# Designing a nanobody against a bacterial GIY-YIG domain-containing protein

Target sequence: MSYWVYIITNRPHGTLYVGVTGELERRIWQHKTGALEGFSKRYALKRLVHFEQFREVTSAIDREKRIKGWLRQKKIDLITRTNPLWRDLSEGWYGDKAGP

Starting nanobody: QVQLVESGGGSAQPGGSLRLSCAVSGSSLDSNSRGWFRQAPGKQRELVARIYSSGSLKNYADSVKGRFTISRDNGWNTVYLQSNSLKPEDSAVYYCNVREFIIGVPTYYNYWGQGTQVTVSS

Predicted starting complex, target first:
Amino acid sequence: MSYWVYIITNRPHGTLYVGVTGELERRIWQHKTGALEGFSKRYALKRLVHFEQFREVTSAIDREKRIKGWLRQKKIDLITRTNPLWRDLSEGWYGDKAGP
Amino acid sequence: QVQLVESGGGSAQPGGSLRLSCAVSGSSLDSNSRGWFRQAPGKQRELVARIYSSGSLKNYADSVKGRFTISRDNGWNTVYLQSNSLKPEDSAVYYCNVREFIIGVPTYYNYWGQGTQVTVSS
């Protein structure tokens, strides 16, 4: 089994949401289609800008809690370090294209 | 190290059926999605069907909805494409795909098989 901590946004340097899931592709699909009620739907957070894979659920939960407790700038720094253009890392996951 | 081996291709009459199989080996995790794509001569490779991690989400090209079914075995070691009501337009090389996520970095790779030919007579 694998687990993911992920960060979604509505635009580069926009509103951030940190989540944890055992099914990253399905969870991002739910965000993109507005199938999940709450904060992420209210702000249309549909761009996947960061994710980290874990083998252990407790590690993923601990990481998610740690990131949620960071100041906004620290979250931005994490995203920018590996994704400086804030590209949607899930681009092409659900369309008729082969993907990256 | 992920390796994909397609099988089950061949010739069919219009209205016939074929069952494609893709054996996945190496370090691919159950949580990684599996897909079938196809490419006809002179055309771009296109999605046919994709099954996501737990099997609770599936995606089909409009051209195959209701005719093709993607599934996977209990061990997530093999992915299938049951191709019913075949048409000449379904003739193509069919490729298996795995989206493999990488621990420790926010990235993934697409892995492809060598392809299996499906030919539906006109």

The site on the target spans helical Glu25, Arg26 and Trp29, strand residues Trp4, Phe51 and Gln53, and loop residues including Glu23, Trp93 and Tyr94. All structures and binding effects here are computed, not measured.

Numbering is sequential along each chain, not by an antibody scheme. Residues belong to the nanobody unless marked as the target's. Each variant is built on and compared with the baseline, the best design so far.

## The CDR2 and CDR3 loops

Leu57 in CDR2 rests against target Trp29, while Ile103 in CDR3 lies along target Gln53 and Arg55, its backbone hydrogen-bonded to the glutamine. What does p.Leu57Phe/p.Ile103Asn do?

Result: Predicted affinity falls. Phe57 adds contact with target Arg26, but Asn103 only grazes target Gln53. The lost CDR3 contacts may outweigh the gain.

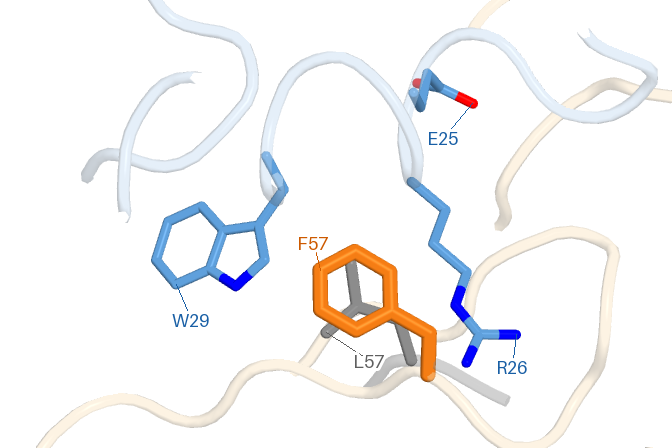
The p.Leu57Phe mutation near target Arg26 and Trp29, with the old side chain gray, the new one orange and target residues blue. The close-ups each come from a single predicted structure, whose polar contacts are dashed; the discussion ignores those that don't recur across predictions.

Ser54 hydrogen-bonds to target Glu23, and Asn110 to the backbone of target Pro100. How does p.Ser54Arg/p.Asn110Met compare?

Result: This is a better predicted binder and becomes the baseline. Arg54 forms a salt bridge with target Glu23, while Met110 finds no lasting partner. The charge pair plausibly helps, though neither mutation is tested alone.

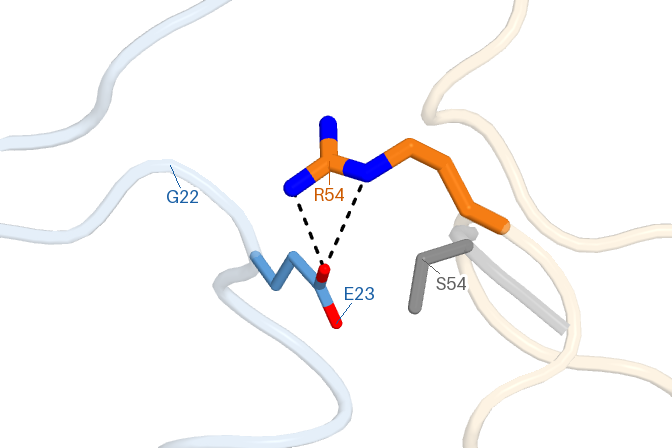
The p.Ser54Arg mutation beside target Gly22 and Glu23.

## Around target Glu25 and Trp93

Ser33 in CDR1 hydrogen-bonds to target Glu25, Arg99 forms a salt bridge with it, and Tyr108 hydrogen-bonds to target Trp93. What follows from p.Ser33Leu/p.Arg99Asn/p.Tyr108Val?

Result: The variant is far less likely to bind, by the model. The nanobody repositions, and Asn99 hydrogen-bonds to target Glu25. Leu33 and Val108 still touch their partners but lack polar side chains, and their lost hydrogen bonds may be the cost.

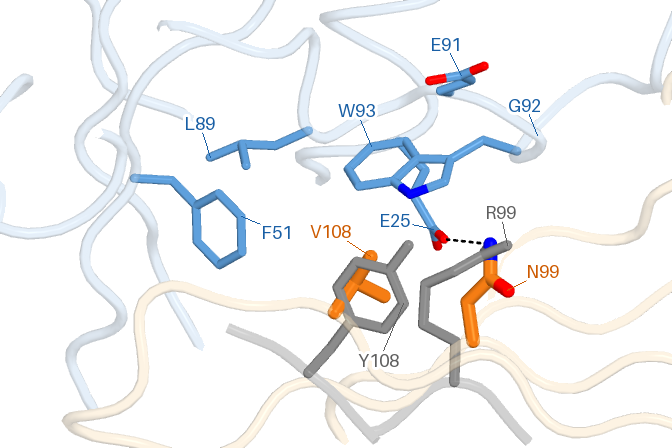
The p.Tyr108Val/p.Arg99Asn mutations near target Glu25 and Trp93.

Ser31 sits against target Trp4, and Ser53 against target Glu23. What happens with p.Ser31Trp/p.Ser53Val?

Result: Predicted affinity drops sharply, and no reliable complex emerges. Larger, nonpolar side chains might crowd these positions, but there are no contacts to confirm it.

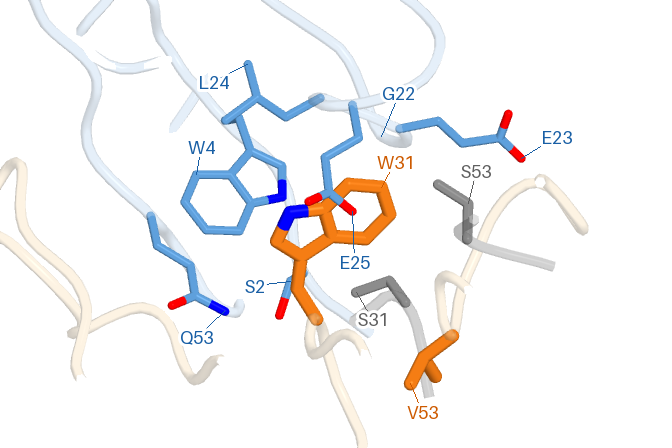
The p.Ser31Trp/p.Ser53Val mutations near target Trp4 and Glu23.

Arg54 pairs with target Glu23, Val105 brushes target Phe51, and Tyr108 bonds to target Trp93. Where does p.Arg54His/p.Val105Ile/p.Tyr108Glu lead?

Result: It is a much poorer predicted binder, with no dependable placement. Replacing an aromatic ring with a charge beside the target's tryptophan is one possible cause.

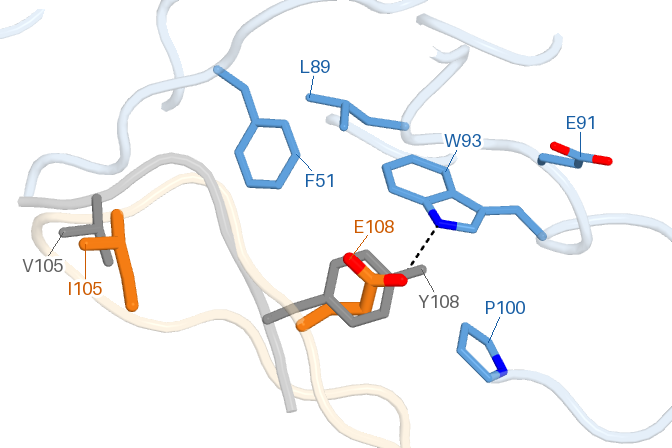
The p.Tyr108Glu/p.Val105Ile mutations near target Phe51 and Trp93.

Leu29 skims target Ser2, Gln53 and Arg55, Ser33 bonds to target Glu25, and Leu57 meets target Trp29. How does p.Leu29Gln/p.Ser33Glu/p.Leu57Lys fare?

Result: By the model, binding is much less likely, and the arrangement is uncertain. Glu33 would face target Glu25 and Lys57 would approach target Arg26, so like charges may repel.

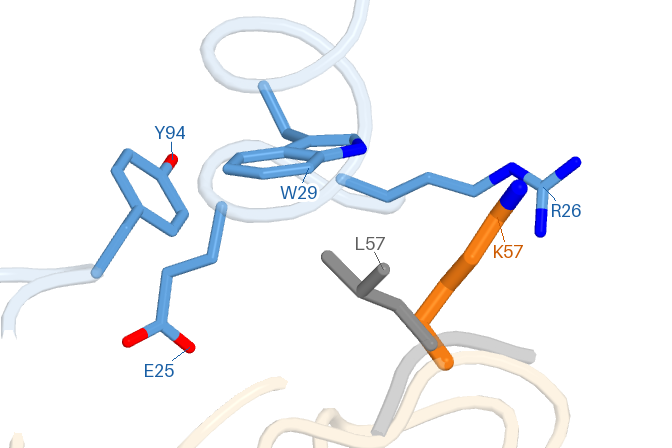
The p.Leu57Lys mutation near target Arg26 and Trp29, overlaid on the baseline's pose.

## Along the target's strands and Glu23

Pro106 nestles against target His50 and Thr82, while Ser33 holds target Glu25. What is the effect of p.Ser33Glu/p.Pro106Leu?

Result: Predicted affinity falls steeply, without a trustworthy structure. The acid at 33 is again suspect, and losing proline's rigid ring could also loosen CDR3.

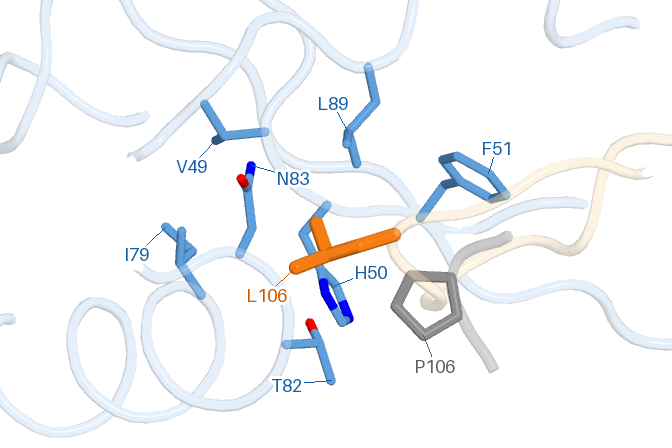
The p.Pro106Leu mutation near target His50 and Thr82, overlaid on the baseline's pose.

Arg54 contacts target Glu23, Ile103 target Gln53 and Arg55, and Pro106 target His50 and Thr82. What about p.Arg54Tyr/p.Ile103Gln/p.Pro106Leu?

Result: This is a far poorer predicted binder that the model cannot place with confidence. Leu106 now appears unfavorable in two combinations, although its own share remains unknown.

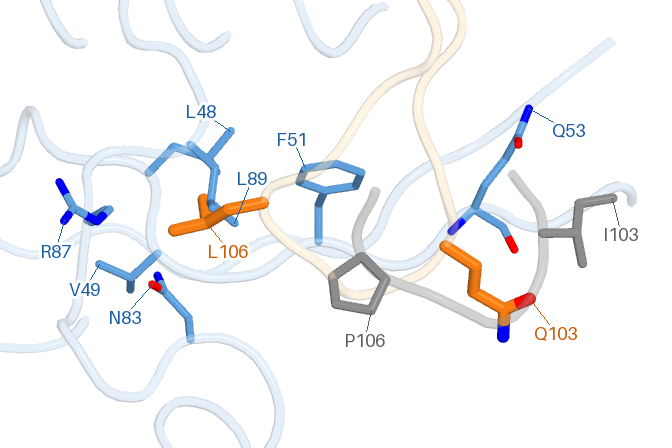
The p.Pro106Leu/p.Ile103Gln mutations near target Phe51 and Gln53, overlaid on the baseline's pose.

Tyr52 lies against target Glu25 and Tyr94 and hydrogen-bonds to the backbone of target Trp93. Arg54 pairs with target Glu23, and Ile103 touches target Gln53 and Arg55. What does p.Tyr52Phe/p.Arg54Ser/p.Ile103Arg bring?

Result: Predicted affinity is much lower. Phe52 keeps the packing without the hydrogen bond, and Ser54 trades the salt bridge for hydrogen bonds. Arg103 loses target Gln53 and brings positive charge close to target Arg55, a likely penalty.

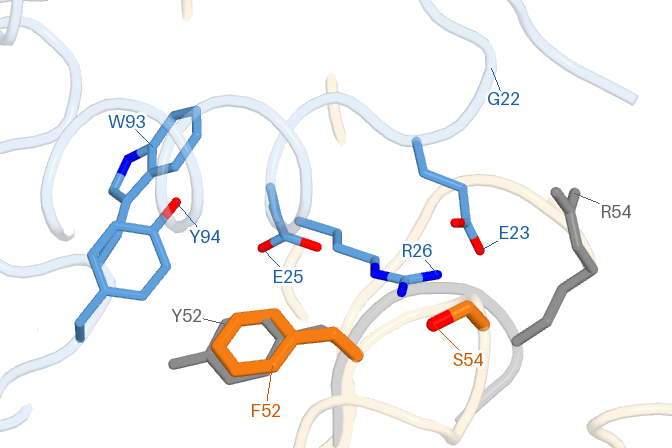
The p.Tyr52Phe/p.Arg54Ser mutations near target Glu23, Glu25 and Trp93.

Phe101 sits among target Trp4, Leu24, Glu25, Phe51 and Trp93, and Ser53 adjoins target Glu23. How does the model treat p.Ser53Tyr/p.Phe101Met?

Result: The variant is far less likely to bind, by the model, and no convincing complex forms. Flexible methionine may fill this aromatic pocket poorly, or Tyr53 may be too bulky.

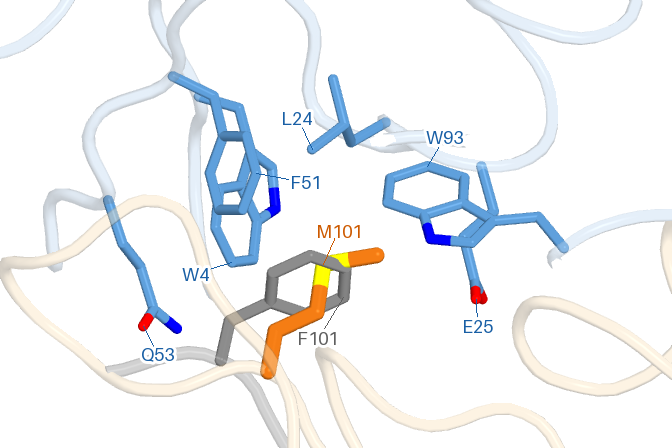
The p.Phe101Met mutation among target Trp4, Leu24, Phe51 and Trp93.

## CDR2 beside target Arg26

Ser56 hydrogen-bonds to target Arg26, next to Leu57 on target Trp29. What comes of p.Ser56Glu/p.Leu57Val?

Result: Predicted affinity falls. Val57 touches target Arg26 and Trp29. Glu56 forms a salt bridge with that arginine but also approaches target Glu23, where repulsion may cancel the benefit.

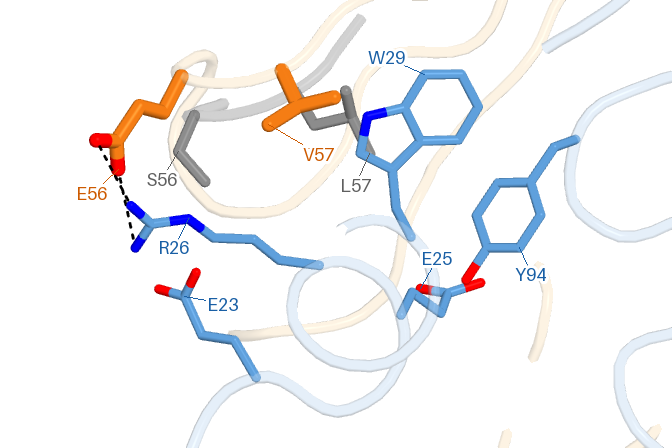
The p.Ser56Glu/p.Leu57Val mutations near target Glu23, Arg26 and Trp29.

Arg50 makes only glancing contact with target Trp93, while Ser56 bonds to target Arg26. What changes with p.Arg50Pro/p.Ser56Asn?

Result: It is a poorer predicted binder. Neither new residue keeps a stable target contact, and Ser33 loses its backbone bond to target Glu25. Proline may also distort the strand leading into CDR2.

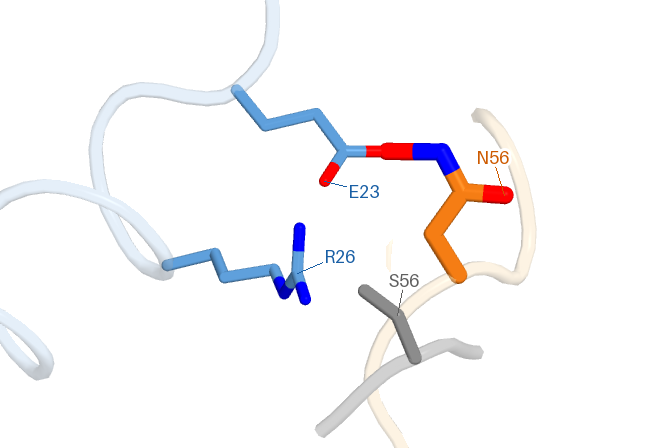
The p.Ser56Asn mutation near target Glu23 and Arg26.

## CDR3 positions 99 and 106 and their neighbors

Arg99 pairs with target Glu25 and touches target Trp93, Ile102 grazes target Gln53, and Pro106 meets target His50 and Thr82. What does p.Arg99His/p.Ile102Tyr/p.Pro106Thr yield?

Result: By the model, binding becomes far less likely. The nanobody resettles, with His99 hydrogen-bonded to target Glu25 and the Tyr102 backbone to target Gln53. Thr106 bonds to the backbone of target Phe51 but gives up proline's contacts, apparently a poor exchange.

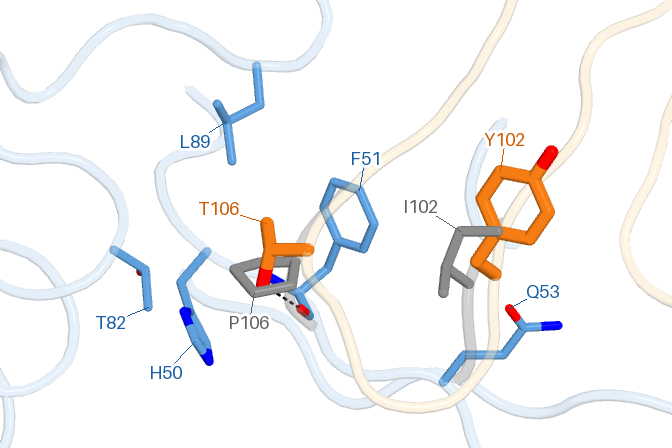
The p.Pro106Thr/p.Ile102Tyr mutations near target Phe51, Gln53 and Thr82.

Leu29 lightly touches target Ser2, Gln53 and Arg55, while Arg99 and Ile102 have the contacts just described. How does p.Leu29Ser/p.Arg99His/p.Ile102Tyr do?

Result: This is a poorer predicted binder. The nanobody again moves, His99 and Tyr102 make the same bonds, and Ser29 has no regular partner. The milder decline suggests that keeping Pro106 helps, though position 29 also differs.

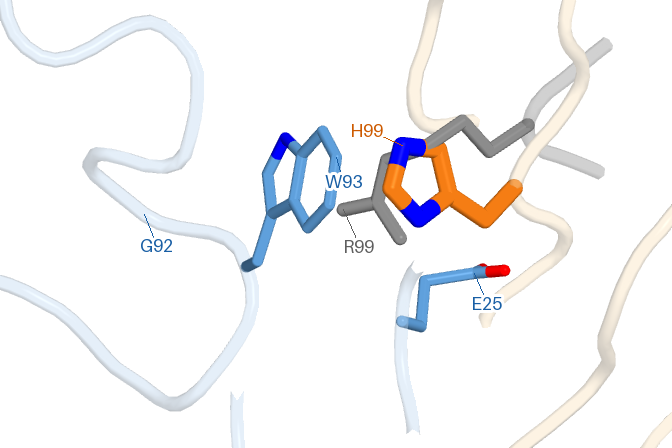
The p.Arg99His mutation near target Glu25 and Trp93.

Arg54 and Arg99 form salt bridges with target Glu23 and Glu25 respectively, and Leu57 leans on target Trp29. What happens with p.Arg54Glu/p.Leu57Val/p.Arg99Asn?

Result: Predicted affinity rises, and this variant becomes the baseline. Glu54 pairs with target Arg26, Val57 touches that arginine, and Asn99 hydrogen-bonds to target Glu25. The nanobody tilts into a new position, with framework Gln44 and Arg45 engaging target Asp96. Val57 and Asn99 each appeared in poorer variants, so the benefit may depend on the combination.

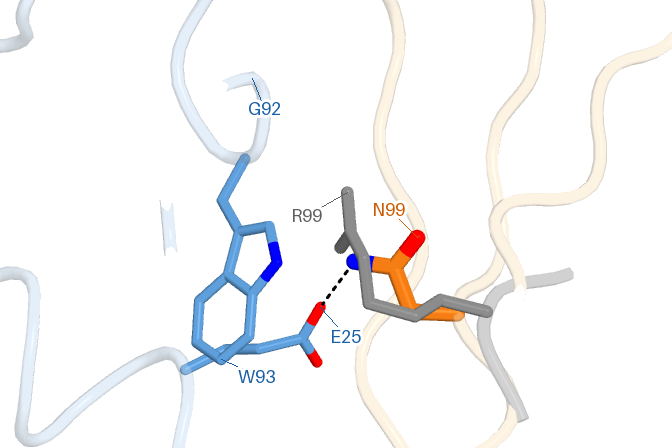
The p.Arg99Asn mutation near target Glu25 and Trp93.

Glu54 now pairs with target Arg26, and Pro106 fits against target His50, Phe51 and Thr82. What does p.Glu54Asp/p.Pro106Phe do?

Result: The variant is a much poorer predicted binder. Asp54 loses the salt bridge, perhaps being too short, and sits near like-charged target Glu23. Phe106 loses target His50, and both Arg50 and Asn99 lose their bonds to target Glu25.

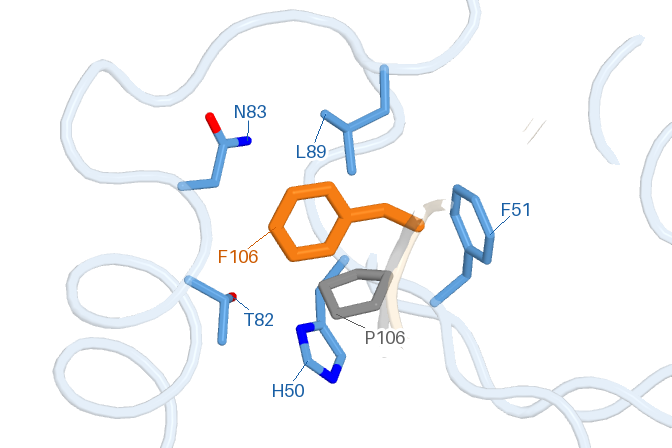
The p.Pro106Phe mutation near target His50, Phe51 and Thr82.

## The whole interface

The best design carries p.Ser54Glu/p.Leu57Val/p.Arg99Asn/p.Asn110Met. It is a far better predicted binder than the start, with moderate confidence in its modelled interface.

Final nanobody: QVQLVESGGGSAQPGGSLRLSCAVSGSSLDSNSRGWFRQAPGKQRELVARIYSEGSVKNYADSVKGRFTISRDNGWNTVYLQSNSLKPEDSAVYYCNVNEFIIGVPTYYMYWGQGTQVTVSS

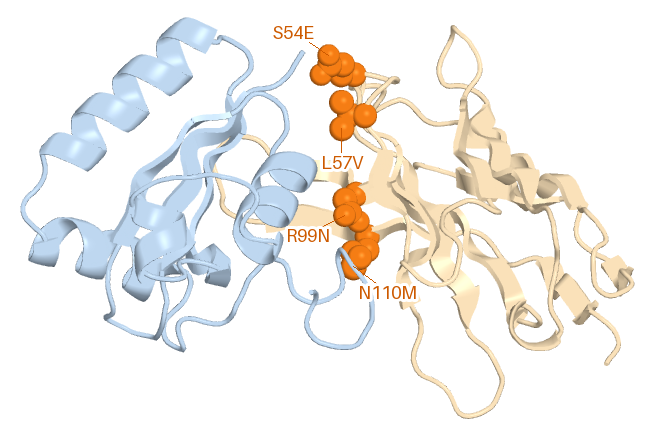
The final complex, with the target pale blue, the nanobody pale orange and side chains that differ from the start as orange spheres.

Because mutations always come in groups, the preferences at single positions are inferences. In CDR3, the predictions favor aromatic Phe101 in the pocket lined by target Trp4, Leu24, Phe51 and Trp93, nonpolar Ile103 along target Gln53 and Arg55, and compact Pro106 against target His50 and Thr82. Tyr108 supplies both a ring and a hydrogen bond to target Trp93, which Met110 also touches in the final design.

Around target Glu25, they favor polar partners: small Ser33, positively charged Arg50, and Asn99, with Tyr52 alongside. Position 54 does best with a side chain able to reach an opposite charge, either arginine to target Glu23 or, in the final combination, glutamate to target Arg26 with Val57 nearby.

The predictions argue against bulk at 31, 33 and 53, against replacing Pro106, and against stripping the rings from 101 or 108. They also disfavor unrelieved like charges, such as an acid at 33 facing target Glu25 or arginine at 103 facing target Arg55.